Interviewer: The target is an HxlR family transcriptional regulator from Actinomycetes, possibly just one domain of it: METEDGTSTTPGEPGVTGDRRGDLFSPDCPTRRLLDRLGTKWTSMVVGSLADGGELRFTELRRRAPGISQKMLSTTLQNLVLDGLVARRVEDTVPPRVHYRLTELGASLEIPLSALRDWAQENMARIDDHRTRTEADREVR

The starting design is this minibinder: SWEVSIAKMSNIELLQYDYDEKKGEAFFIVKLGGHIIYVFAEKNKDDDDLYDIEAEIEIGDVEYMILIEGFPKEDIAKAILKLLKVAEELINQ

Predicted starting complex, target first:
Amino acid sequence: METEDGTSTTPGEPGVTGDRRGDLFSPDCPTRRLLDRLGTKWTSMVVGSLADGGELRFTELRRRAPGISQKMLSTTLQNLVLDGLVARRVEDTVPPRVHYRLTELGASLEIPLSALRDWAQENMARIDDHRTRTEADREVR
Amino acid sequence: SWEVSIAKMSNIELLQYDYDEKKGEAFFIVKLGGHIIYVFAEKNKDDDDLYDIEAEIEIGDVEYMILIEGFPKEDIAKAILKLLKVAEELINQ
Repeated sequence: METEDGTSTTPGEPGVTGDRRGDLFSPDCPTRRLLDRLGTKWTSMVVGSLADGGELRFTELRRRAPGISQKMLSTTLQNLVLDGLVARRVEDTVPPRVHYRLTELGASLEIPLSALRDWAQENMARIDDHRTRTEADREVR
Repeated sequence: SWEVSIAKMSNIELLQYDYDEKKGEAFFIVKLGGHIIYVFAEKNKDDDDLYDIEAEIEIGDVEYMILIEGFPKEDIAKAILKLLKVAEELINQ
């Protein structure tokens, strides 16, 4: 005695109703891991710098991101290259000279990143003001 | 030249190099004994005739920074060599 409606699953059981956003809310989700790599201020600054400056060398990028350590800039660039967001070009010189530029996919990433930076610039004074008042309230006690 | 001096050191591999002569800045990635060393040299903030150099190296879970400050341009090769010898001693502890 079986129905054609396909209701063989027990109500409330996991798996059949699986999370339609499972990629973001699973600990092993590739999209979540990508967001973790992209979620640093240094990624935003590097992608923005390349979008503005075109093809740049390491020292040029470092000057556009004051305060970044040499290891942090190098590893940020390596991750962006591994993800196909930045292209690394090596000149045939001795020692080799290395240049970086956005790929087409990397340029598409700048769109949401620039929007986030713009939002931060527009709202930072309001946010800082609220934070200052909240900290002053805690210290008056 | 100091970029040539790095290339001549035994058991050291120069992986990447970037030099901006106009700004007086240089960046190196070198491999020494299986460890990656990130080196940056720049003009001294207090005296444009002098230079500072620093290296970053991770050994195990510890990050080390080695800094040599206030040396003239003609001593850059010596400073790089001294910095890399300190890094080698840290690796071999």

Where does it sit?

Designer: Its strands lie across a helical patch that includes the target's F58, T59, R62, R63, Q70, K71 and S74. They also reach the target's loop residues R57 and P95 and strand residues V98 and Y100. All structures and outcomes here are computed, not measured.

Interviewer: How does a candidate with D to G at position 18 rank against the starting design?

Designer: Far below it in predicted binding. The binder's D18, on strand 1, forms a salt bridge with target R57 and hydrogen bonds to the side chain and backbone of target T59. Glycine has no side chain to do this, which probably explains why no reliable pose emerges.

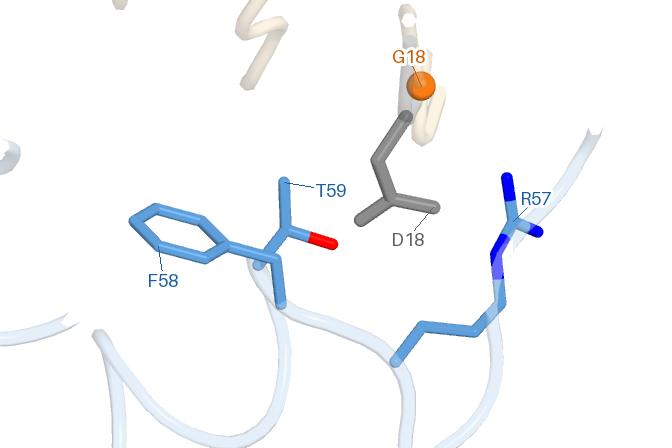
D to G at position 18, overlaid on the earlier pose near R57, F58 and T59, with the old side chain gray, the new residue orange and the target blue. Each close-up shows one of several predicted models, with close polar atoms joined by dashes; a bond that most other predictions lack is treated as absent in the text.

Interviewer: What would you expect from E to M at position 25 with E to F at position 56?

Designer: Much weaker binding, and the model cannot place the binder with confidence. Its E25 pairs with target R63, while its E56 accepts hydrogen bonds from the backbone of target Q70 and K71. Hydrophobic replacements suit neither job, though the two mutations cannot be judged separately here.

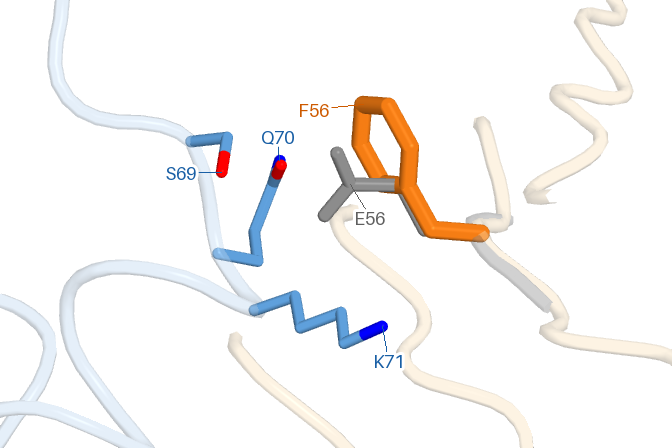
E to F at position 56, overlaid on the earlier pose near target S69, Q70 and K71.

Interviewer: Would F to T at position 40 tighten or loosen the grip?

Designer: Neither, the model suggests. The binder's F40, on strand 3, rests against target R62 and Q70. Threonine still touches Q70, hydrogen bonds to R62, and bonds to Q70 through its backbone, as does binder V39. These polar contacts may offset losing the ring and a bond from binder E54 to Q70. The starting design remains the running best.

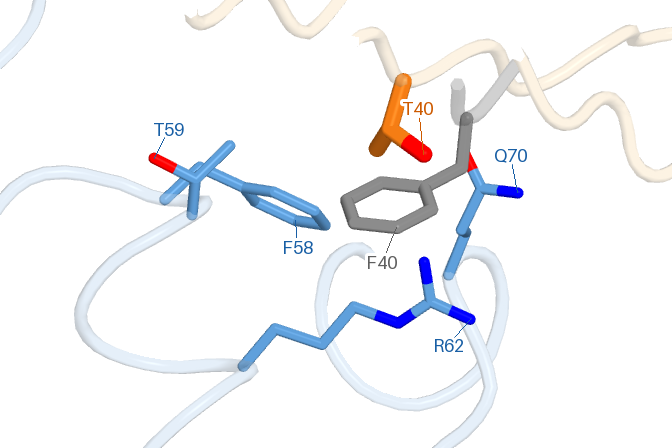
F to T at position 40, beside target F58, T59, R62 and Q70.

Interviewer: Can I order E to I at position 56 without worrying about losing binding?

Designer: No, predicted binding drops sharply, leaving no trustworthy pose. This isolates the strand 4 glutamate. Isoleucine cannot accept hydrogen bonds from the backbone of target Q70 and K71, so those bonds look like an anchor.

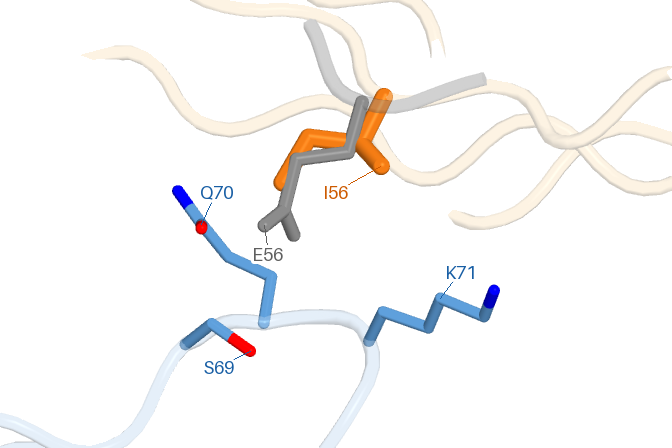
E to I at position 56, beside target S69, Q70 and K71.

Interviewer: What does K to Y at position 23, with M to S at position 65, do to affinity?

Designer: It raises predicted affinity greatly, making this the running best. The binder's loop lysine only grazes target R63, a like charge, whereas tyrosine lies against it, as aromatic rings often do with arginine. Position 65, on strand 5, has no lasting target contact either way. Elsewhere, binder Q16 gains a hydrogen bond to target R88, and the backbones of binder Y38 and E54 bond to target Q70, replacing E54's side-chain bond. The tyrosine is a plausible cause, but neither mutation appears alone.

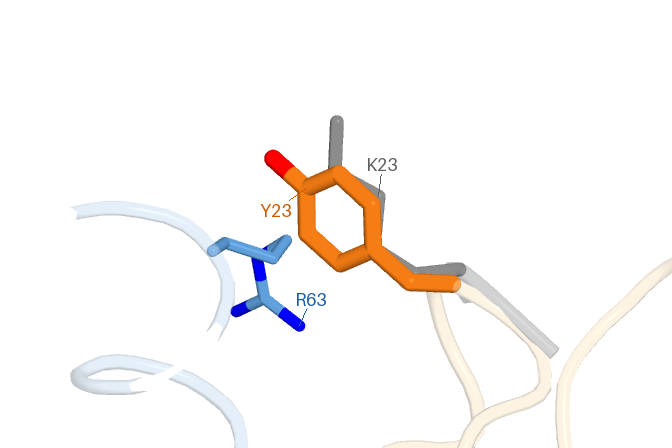
K to Y at position 23, beside target R63.

Interviewer: Where does F to I at position 27, with V to N at position 39, rank against the running best?

Designer: Below it, by prediction. On strand 2, isoleucine touches target F58 and Q70 as phenylalanine does, and position 39 only brushes Q70 either way. However, binder F40 loses the contact it has with target F58 in the running best, and the new bonds from binder Q16 and Y38 disappear. The sheet may sit less snugly, through either mutation.

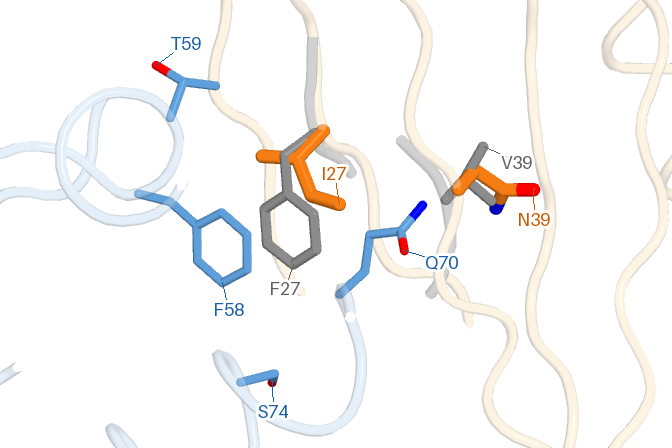
F to I at position 27 and V to N at position 39, near target F58, T59, Q70 and S74.

Interviewer: What should I expect from A to I at position 26 with E to D at position 63?

Designer: Stronger binding is predicted, and both mutations join the running best. The binder's position 26 gives up a faint contact with target T59, while the shorter acid on strand 5 keeps its salt bridge to target K71. The contacts don't explain the gain.

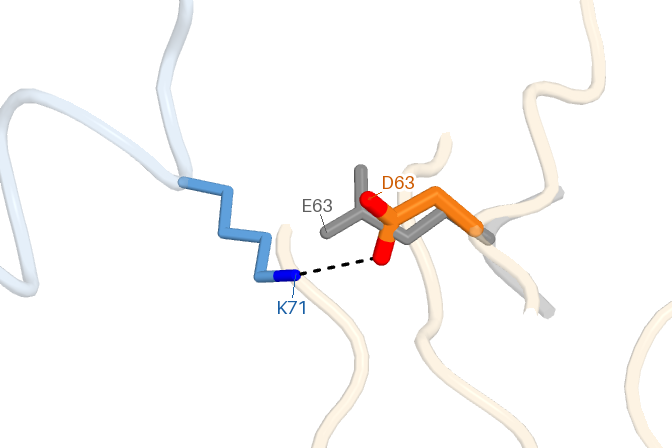
E to D at position 63, beside target K71.

Interviewer: Does the grip tighten or loosen with E to V at position 54 and D to S at position 63?

Designer: It loosens in the model. Valine preserves the bond from the binder's backbone to target Q70, but neutral serine loses the salt bridge to target K71, and binder F40 slips off target F58. The missing charge pair is a reasonable suspect, though the valine may contribute.

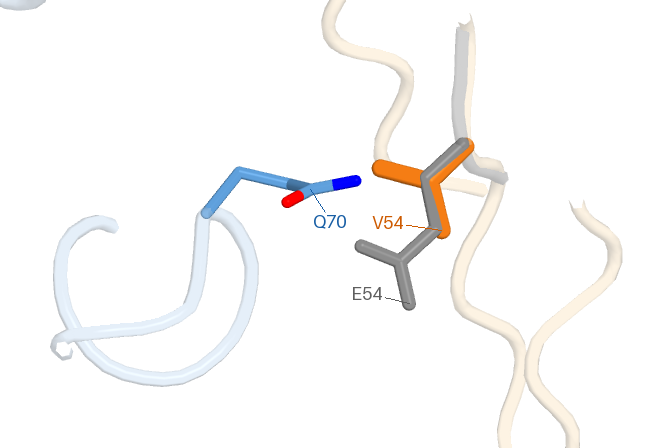
E to V at position 54, beside target Q70.

Interviewer: Is it safe to order F to I at position 40 with E to Q at position 56?

Designer: No, expect a large loss of binding. Isoleucine touches target R62 and Q70 but misses F58. In the running best, binder E56 hydrogen bonds to target S69 and the backbone of Q70 and K71. Glutamine keeps the K71 bond and bonds to Q70, but loses S69 and the Q70 backbone. A neutral amide probably fits this cluster of donors less well, although either mutation could drive the loss.

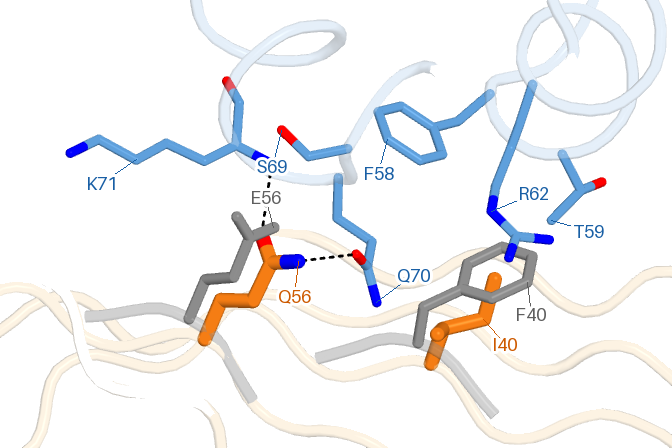
E to Q at position 56 and F to I at position 40, near target F58, R62, S69, Q70 and K71.

Interviewer: How does affinity respond to D to F at position 20 with E to Q at position 58?

Designer: Predicted affinity falls steeply. The binder loses two salt bridges, from D20 to target R63 and from E58 to target K71. The new ring settles against target R57 and T59, and binder D18 loses its hydrogen bonds to T59. Both the lost charges and crowding of D18 could matter.

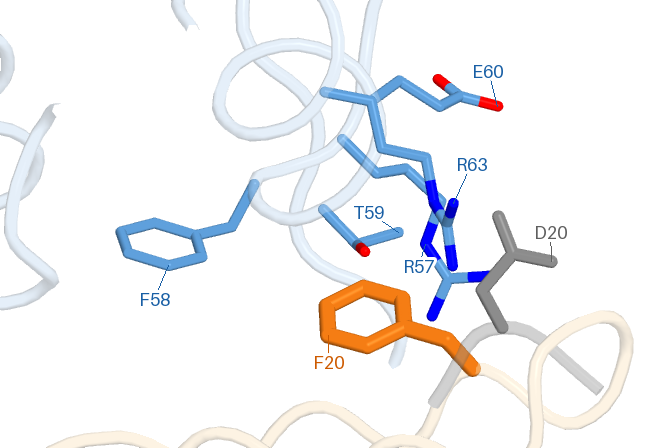
D to F at position 20, near target R57, T59 and R63.

Interviewer: How would you rank D to I at position 18 with I to A at position 29?

Designer: Far below the running best, with no dependable predicted pose. Binder I29 hardly touches target S74, whereas D18 holds target R57, F58 and T59 through charge and hydrogen bonds. Given the glycine result, losing the aspartate could be enough to explain this.

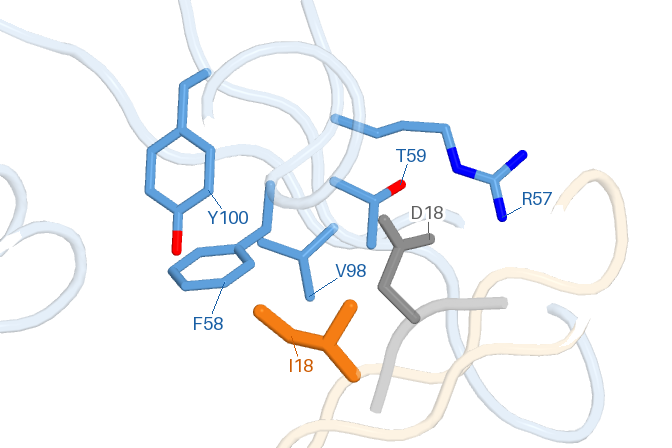
D to I at position 18, near target R57, F58 and T59.

Interviewer: What do you expect from Y to G at position 17 with V to H at position 39?

Designer: Weaker predicted binding. The binder's Y17 lies against target P95, while glycine instead makes a backbone-to-backbone hydrogen bond with target V98. Position 39 still only skims target Q70. The pose shifts, bringing binder W2 to target V94 and binder L14 to target R88 and V90, but binder Q16 loses target R88, V98 and Y100. The ring on the proline may help hold strand 1 in place, though the histidine's role is unresolved.

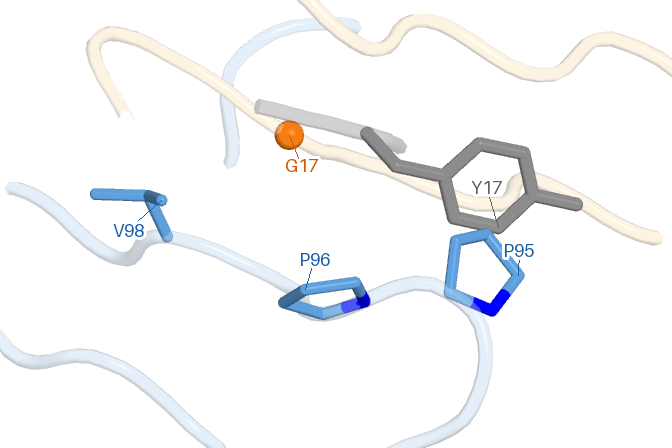
Y to G at position 17, near target P95, P96 and V98.

Interviewer: Would F to L at position 40 tighten the hold or loosen it?

Designer: Loosen it greatly, according to the prediction. Leucine keeps target R62 and Q70 but loses F58. Bonds from binder Q16, Y38 and E56 to target R88, Q70 and S69 also go, despite a new salt bridge from binder E25 to R62. Leucine seems to offer neither the ring's reach nor threonine's compensating hydrogen bonds, though threonine's result comes from an earlier design.

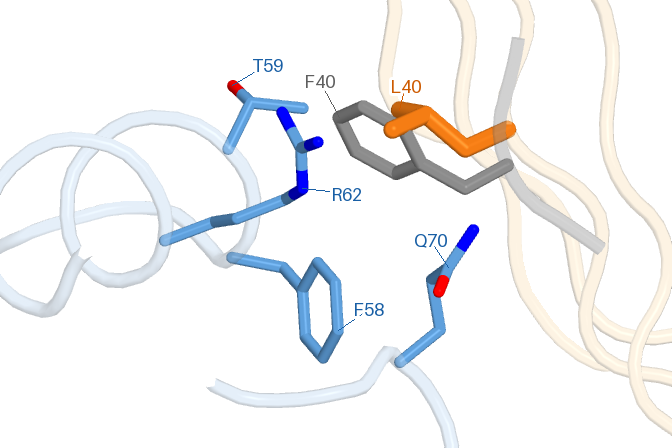
F to L at position 40, beside target F58, T59, R62 and Q70.

Interviewer: Could I order E to K at position 42 and keep the binding?

Designer: No, predicted binding drops. The strand 3 glutamate forms a salt bridge with target R62, whereas lysine makes no lasting contact, presumably repelled by the arginine. Binder Y38, F40 and E56 also lose contacts around target F58 and Q70.

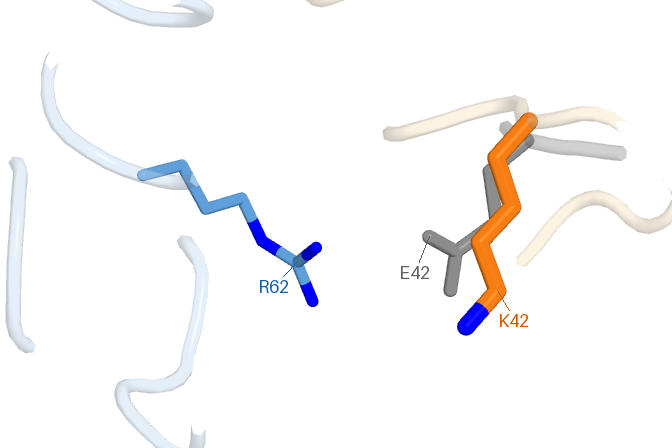
E to K at position 42, beside target R62.

Interviewer: What does I to K at position 29 do to affinity?

Designer: It raises predicted affinity, and this candidate becomes the running best. The strand 2 isoleucine scarcely reaches target S74, while lysine hydrogen bonds to it. A long side chain with a donor at its tip apparently suits that hydroxyl better.

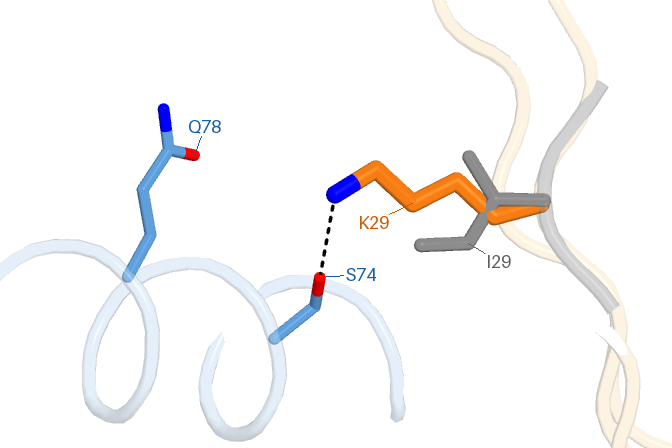
I to K at position 29, near target S74 and Q78.

Interviewer: With that lysine in place, how does F to L at position 40 rank?

Designer: Far below the running best in the prediction. Contact with target F58 goes again, along with the backbone bonds from binder Y38 and E54 to target Q70. The lysine does not appear to make up for the missing ring.

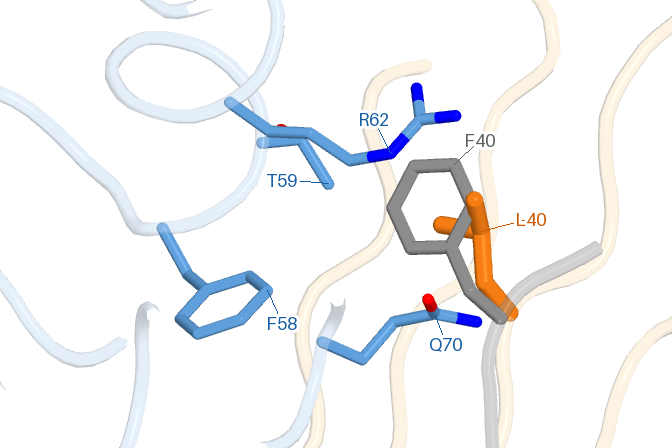
F to L at position 40 in the lysine-bearing design, beside target F58, R62 and Q70.

Interviewer: And what would you expect from F to L at position 40 with Y to F at position 51?

Designer: Much weaker binding in the model. Position 51, on strand 4, has no stable target contact with either ring. Leucine again misses target F58, and binder E56 no longer nestles against target Q70 and K71. Leucine alone gives a large loss, so it probably accounts for this one.

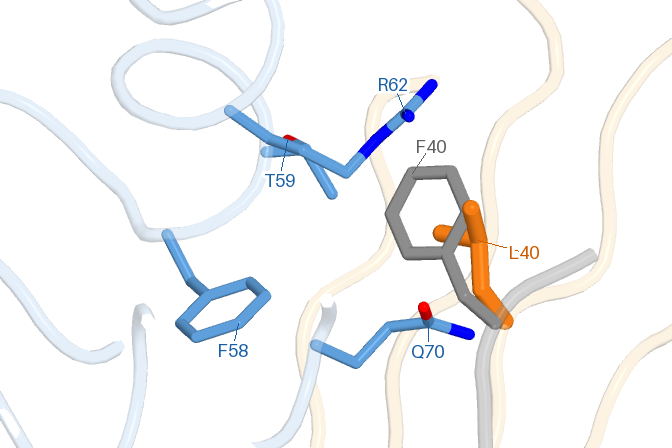
F to L at position 40, near target F58, T59, R62 and Q70.

Interviewer: Does L to V at position 81 tighten or loosen the grip?

Designer: Neither, by prediction. The position lies in the binder's second helix, where neither side chain holds a contact with the target. The running best stays as it is.

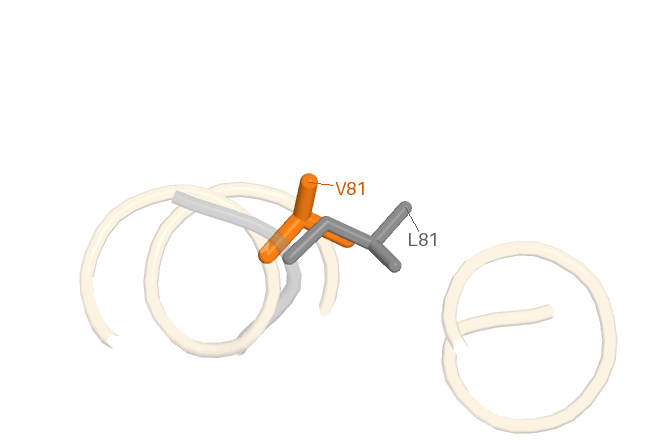
L to V at position 81, with no target residue close enough to draw.

Interviewer: Which design comes out best overall?

Designer: The one carrying Y23, I26, K29, D63 and S65. Its modelled interface is confident, and its predicted binding is far better than the starting design's. Its sequence is: SWEVSIAKMSNIELLQYDYDEKYGEIFFKVKLGGHIIYVFAEKNKDDDDLYDIEAEIEIGDVDYSILIEGFPKEDIAKAILKLLKVAEELINQ

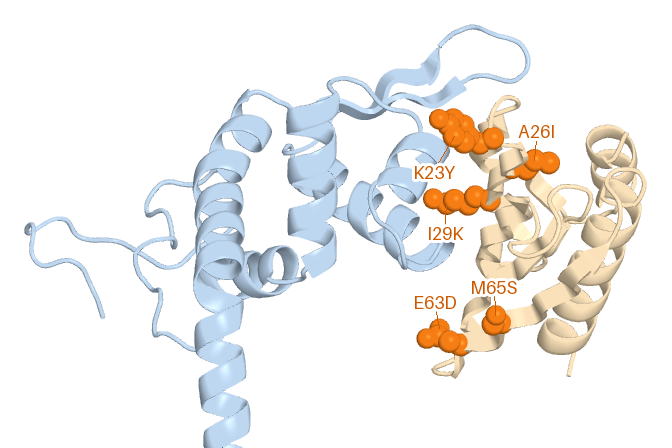
The final complex, with the target pale blue, the binder pale orange and side chains that differ from the start as orange spheres.

Interviewer: So what does this target want from a binder?

Designer: The predictions favor a sheet that presents acids to a basic surface. The clearest anchors are binder D18, against target R57 and T59, and binder E56, against target S69 and the backbone of Q70 and K71. Around them, binder E42 meets target R62, binder D20 and E25 meet target R63, and binder E58 and D63 meet target K71. Of these supporting acids, only E42 is changed on its own.

They also favor phenylalanine at binder position 40, spanning target F58, R62 and Q70, and lysine at 29, reaching target S74. With less direct evidence, they support rings at binder positions 17, 23 and 27, against target P95, R63 and F58 respectively, and keeping binder Q16 and Y38 in contact.

The changes to avoid are removing either anchor's carboxylate, putting a positive charge at 42, and replacing the ring at 40 with leucine, even though it is also hydrophobic.